# Side-chain edits in a minibinder against an Hcp1 family protein

This site posed a problem of mixed chemistry: a binder had to cover nonpolar side chains on strands and loops while accommodating the charges and exposed backbone around them. The target was a type VI secretion system effector of the Hcp1 family, from Pseudomonadota, and the binder was an 80-residue helical miniprotein. All structures and binding outcomes described here came from computation, and none was measured.

Target sequence: MATNTYLQIEPVKGESTDKGHEDWIEVQSYSHGLSQPSSGPSGTGGRASARADFQPLTIMKLVDKASPDLNLFCATGKHIAKLKLEAWQDTGEKFCFWKYEMENAMISNISISGGGSDRPMESVSFVYDKISWTYTPAKDDGSKGTDVGPKSFDLKTNQGT

Starting binder: SAYSAAQIRDALYLIKFLVRRIRYGGEEGEPFDESAYRDRLEFQVRRLLSSIPRYPKTEEEREYVRRLRRYLRRVLRRLQ

This is the structural model for those sequences.
């Protein structure tokens, strides 16, 4: 099953020409995670001291026309109001099966690795104030199923919806 | 329980992000809840302080840990 992953960061333009994702950034791979520590009593009290550890969203992409802006964004700490990462597949119908949305983000790290015969690969990491997850299954006949989510978490208020 | 170097780096990037948000406020026209950011920042700083390795092995690591703790304590003082 072929998949395509796209990232939108307004106003940065990538090189996608796919319908519905014009000027989005093409993404090779992504990773994200979170954990709730099960640590013992370390002197913390109250609800505000019990928070999950949220990893940055980290992507791998080939260097493209977005890369100069992304490097400058990291260098200056540029605010990103919203970013969207969409993973698409075609199971008979082309649809987004996995989506991240993040609000009030910033690029915390960017690294480029070059030296081969192809375009360099770069790693970009994002920190954020709010995150949401949406999953969409395929039906047995390959058509788009019903969205599960979005489910959201606001790291400022430590509250989910 | 002790953070790896990568976990410390990620935590520091997050702390610096929160410090910037508090210093520069929200975007024009958006509500900005400074107290929520201060709460999150305090939590992250205290979490990192409690997660720094207790037994750094080299003098270079000990010096890094000392500078890191000094910075984090300075951030806490400014939070009042």

The binder's first helix laid Phe17 against target Met106 and Val127. From the second, Tyr37 and Arg40 engaged target Asp129, and Arg47 paired with target Asp53. Below, residues belong to the binder unless marked as the target's.

## Design 1: Leu14Met

Leu14, in the first helix, only grazed target Val127. With methionine there, the design ranked better than the start, and the edit was kept. Met14 lay against target Phe54, Val127 and Tyr128, suggesting that a longer, unbranched chain reached nonpolar surface that leucine missed.

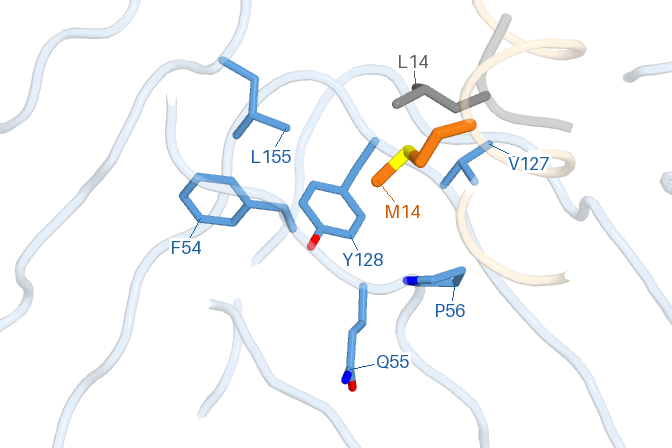
Leu14Met near target Phe54, Val127 and Tyr128, with the old side chain gray, the new one orange and target residues blue. Here and below, any dashes link polar atoms that lie close in one sampled model; the description keeps to bonds found in a majority of the models.

## Design 2: Tyr13Trp

Neighbouring Tyr13 contacted target Pro56, Ser108, Asn109 and Ser125, donating or accepting a hydrogen bond at the asparagine. Tryptophan scored far below the best design so far, and the binder could not be placed reliably. The larger ring may not have fitted against this surface.

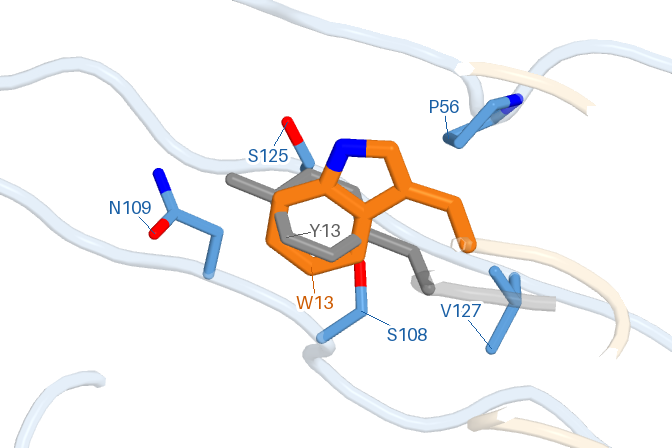
Tyr13Trp beside target Pro56, Ser108 and Asn109.

## Design 3: Phe43Arg

Phe43, in the second helix, rested on target loop residues Pro41, Ala50 and Arg51. Arginine made a much poorer predicted binder, with no dependable bound structure. A positive charge beside target Arg51 was a plausible cause.

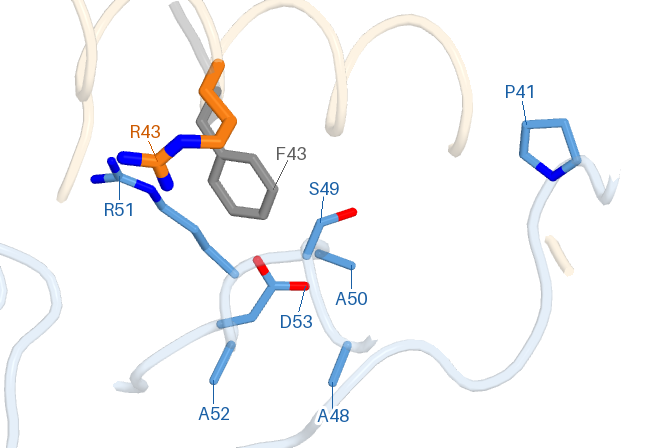
Phe43Arg with target Pro41, Ala50 and Arg51.

## Design 4: Ser1Asp + Met14Leu

Ser1, at the amino terminus, had no stable partner, whereas Met14 touched target Phe54, Val127 and Tyr128. The pair ranked far worse, and neither Asp1 nor Leu14 held a lasting contact. Losing methionine's packing probably contributed, although the drop exceeded the earlier gain and Asp1 may also have mattered.

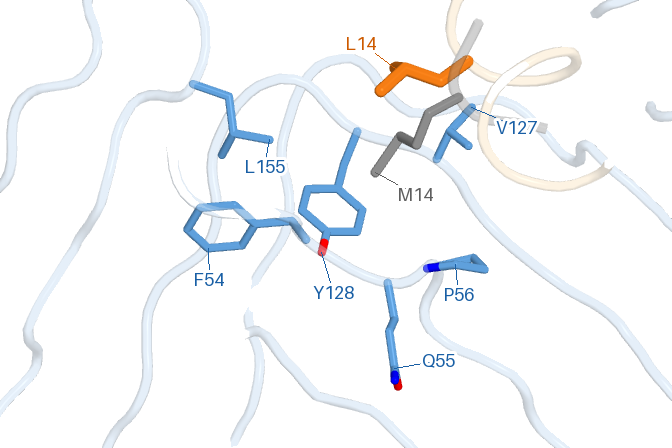
Met14Leu near target Phe54, Val127 and Tyr128.

## Design 5: Tyr13Ala

This edit removed the Tyr13 ring from target Pro56, Ser108 and Ser125, along with its hydrogen bond to target Asn109. The modelled interface improved, and Ala13 was carried forward with Met14. Alanine only brushed target Ser108 and Val127, so its contacts did not explain the gain. A small residue perhaps let the helix settle more comfortably.

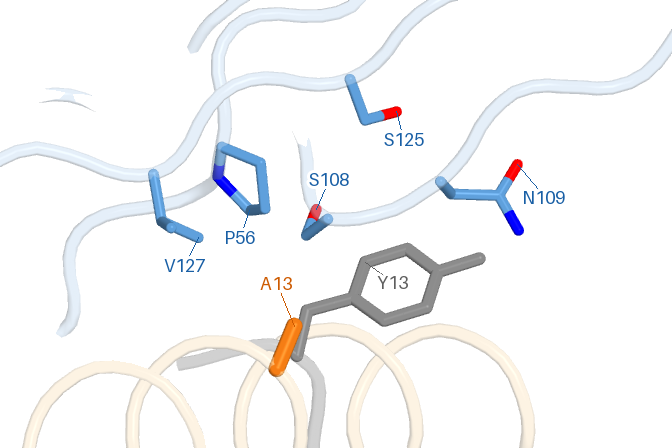
Tyr13Ala facing target Ser108, Asn109 and Val127.

## Design 6: Phe17Pro + Glu30Gly

Phe17 covered target Met106, Val127, Tyr128 and Asp129. Glu30, in a loop, hydrogen-bonded to target Asn104 but sat near the like charge of target Asp129. Replacing both made the modelled interaction much weaker and left the binder's position uncertain. Proline probably disturbed the helix besides removing aromatic packing, though the two edits were not separated.

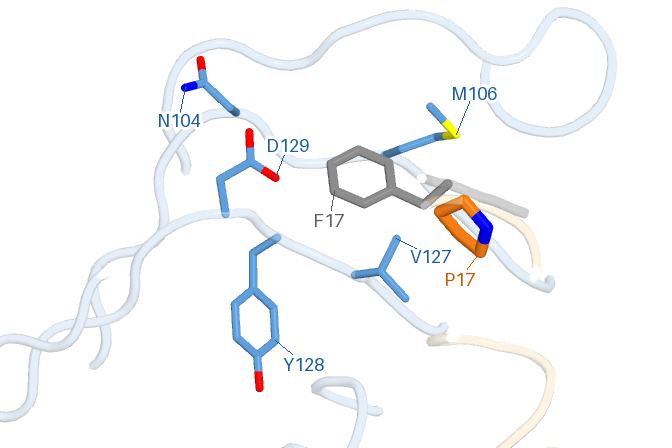
Phe17Pro over target Met106, Val127 and Tyr128.

## Design 7: Arg20Lys + Arg47Val

Arg20, in the first helix, hydrogen-bonded to the backbone of target Thr76. Arg47 touched target Pro37, bonded to the backbone of target Arg51 and formed a salt bridge with target Asp53. The design scored far below the best so far and yielded no trustworthy complex. Valine cannot form a salt bridge and lysine lacks arginine's planar array of hydrogen-bond donors, so either loss could have been responsible.

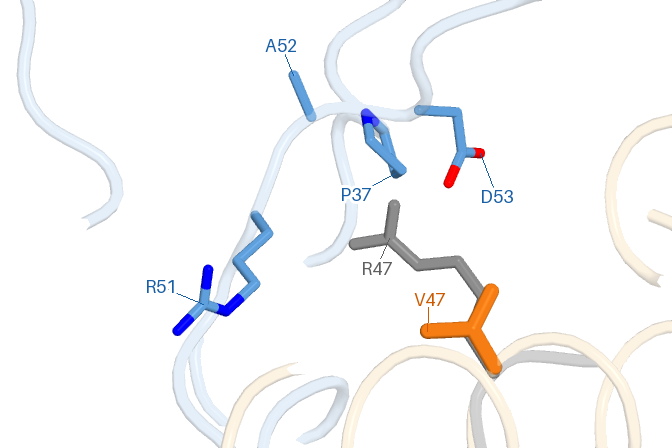
Arg47Val laid onto the earlier design's pose, with target Pro37, Arg51 and Asp53.

## Design 8: Tyr24Arg

Tyr24, in the first helix, made no persistent contact with the target. Arginine here ranked far worse, and no reliable binding mode emerged. The contacts offered no explanation.

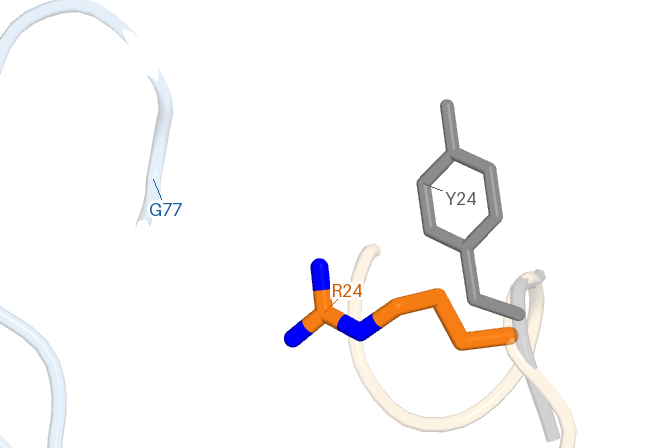
Tyr24Arg laid onto the earlier design's pose, with target Gly77.

## Design 9: Arg40Trp + Phe43Ser

In the best design so far, Arg40 leaned on target Arg51 and Leu155, and Phe43, a helical turn away, on target Ala50 and Arg51. The double edit gave a better predicted binder, and both changes were retained.

Trp40 spread across target Arg51, Asp129, Leu155 and Lys156, while Ser43 skimmed target Ser49 and Arg51. Met14 lost contact with target Phe54, and Phe17 with target Asp129. The indole may have suited the leucine and the aliphatic stems of the basic side chains while removing a positive charge near them, but neither edit was tested alone.

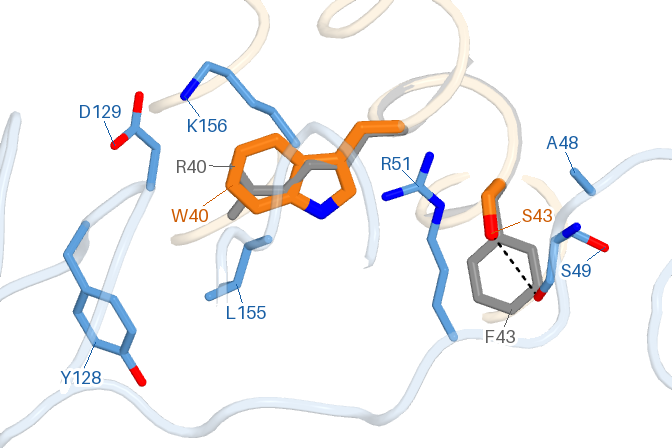
Arg40Trp + Phe43Ser with target Ser49, Arg51, Asp129, Leu155 and Lys156.

## Design 10: Arg20His + Tyr37Lys

Arg20 bonded to the backbone of target Thr76 and Gly77, while Tyr37 hydrogen-bonded to target Asp129 and lay along target Lys156. The modelled interface deteriorated sharply, with no credible placement of the binder. Histidine may have been too short to reach the backbone, or the new lysine may have been repelled by target Lys156.

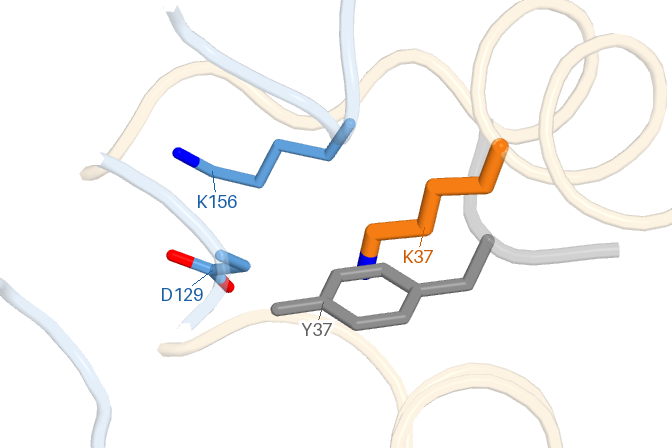
Tyr37Lys beside target Asp129 and Lys156.

## Design 11: Asp10Arg + Trp40Ser

Asp10, in the first helix, sat against target Pro56, and Trp40 covered target Arg51, Asp129, Leu155 and Lys156. This combination was a far poorer predicted binder whose bound arrangement stayed unresolved. Removing the broad indole surface was a likely cost, although the charge reversal at position 10 could also have contributed.

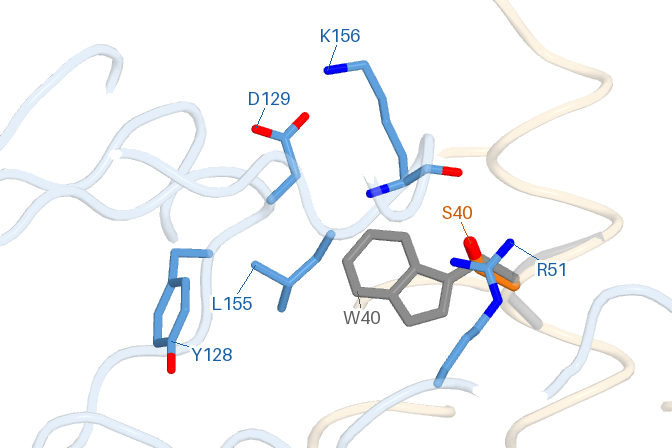
Trp40Ser laid onto the earlier design's pose, with target Arg51, Leu155 and Lys156.

## Design 12: Glu42Tyr

Glu42, in the second helix, had no regular partner on the target. Tyrosine scored below the best design so far. It made glancing contact with the target's own Arg47, and the binder shifted: Met14 gained target Phe54, Gln55 and Pro56, while Arg20 lost its hold on target Thr76 and Gly77. The added packing apparently did not repay the lost hydrogen bonds.

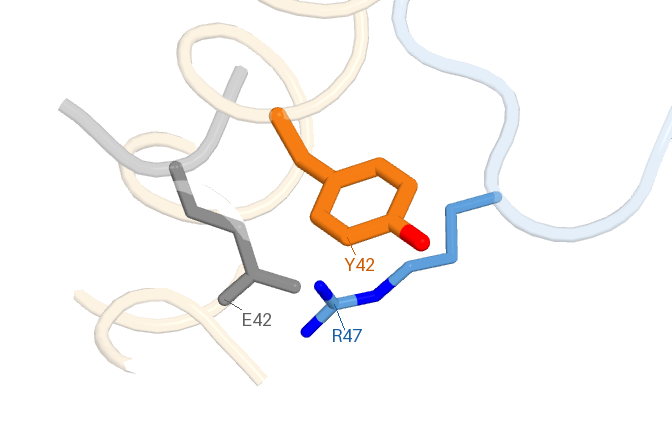
Glu42Tyr with target Arg47.

## Design 13: Arg21His + Arg47His

Arg21, in the first helix, lightly touched target His79 and Asn104, whereas Arg47 engaged target Pro37, Arg51 and Asp53. With two histidines, the modelled interaction became much weaker and the complex was poorly defined. A shorter, mostly neutral residue probably could not maintain the salt bridge to target Asp53, though position 21 may have shared the blame.

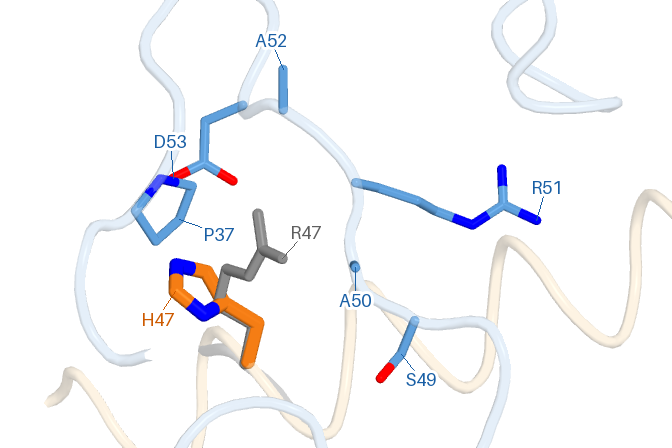
Arg47His laid onto the earlier design's pose, with target Pro37, Arg51 and Asp53.

## Design 14: Ala13Leu

Ala13 just reached target Ser108 and Val127. Leucine ranked worse, so alanine stayed. Although Leu13 pressed against target Ser108, the result agreed with those for tyrosine and tryptophan in suggesting limited room here.

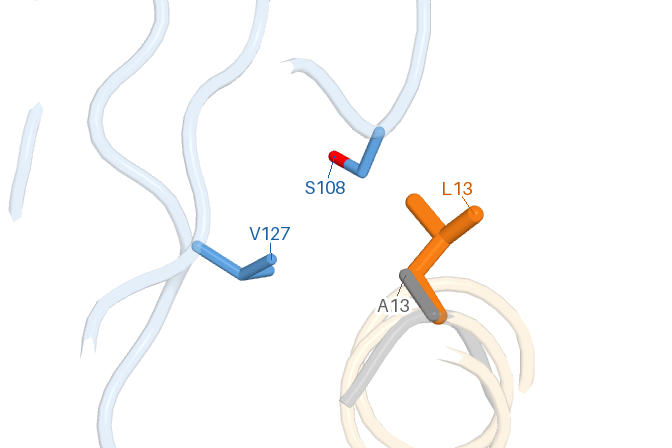
Ala13Leu facing target Ser108 and Val127.

## Design 15: Met14Tyr + Tyr24Arg

Met14 by now rested only on target Val127, and Tyr24 still lacked a stable contact. The design scored above the best so far, and both edits were kept. Tyr14 reached target Pro56, Val127, Tyr128 and Leu155, while Arg24 found no steady partner. Broader aromatic packing was the likelier explanation, as Tyr24Arg alone had ranked far worse. That result came from an earlier background, however, and Met14Tyr was never isolated.

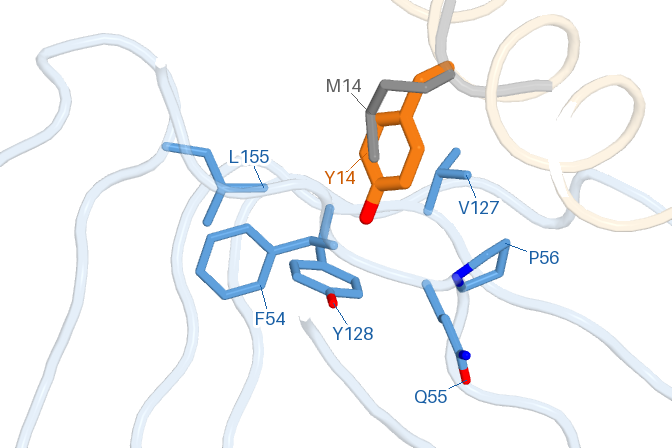
Met14Tyr among target Pro56, Val127, Tyr128 and Leu155.

## Tyr13Ala + Leu14Tyr + Tyr24Arg + Arg40Trp + Phe43Ser

Design 15, carrying these changes from the start, was the best overall. It ranked far better than the starting binder, and its interface was predicted with confidence.

Final binder: SAYSAAQIRDALAYIKFLVRRIRRGGEEGEPFDESAYRDWLESQVRRLLSSIPRYPKTEEEREYVRRLRRYLRRVLRRLQ

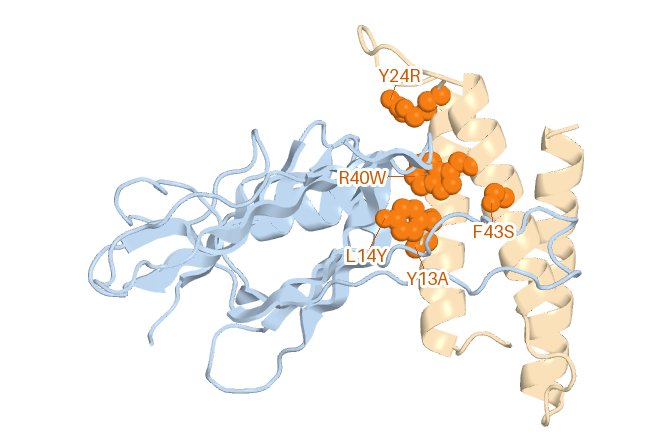
The final complex, with the target pale blue, the binder pale orange and side chains differing from the start as orange spheres.

The predictions favored nonpolar coverage of the target's strands and nearby loops. This came from a long or aromatic residue at position 14 and Phe17, both over target Val127 and Tyr128, and from Trp40, introduced with Ser43, against target Leu155 and Lys156. Position 13 did best with alanine, even at the cost of a hydrogen bond.

The favored designs also kept their polar anchors: Arg20 at the backbone of target Thr76 and Gly77, Tyr37 at target Asp129, and Arg47 at target Asp53, although each was replaced only in paired edits. The predictions disfavored bulk at position 13, arginine at 43, tyrosine at 42, and combinations that put proline at 17, put serine at 40 or replaced those anchors.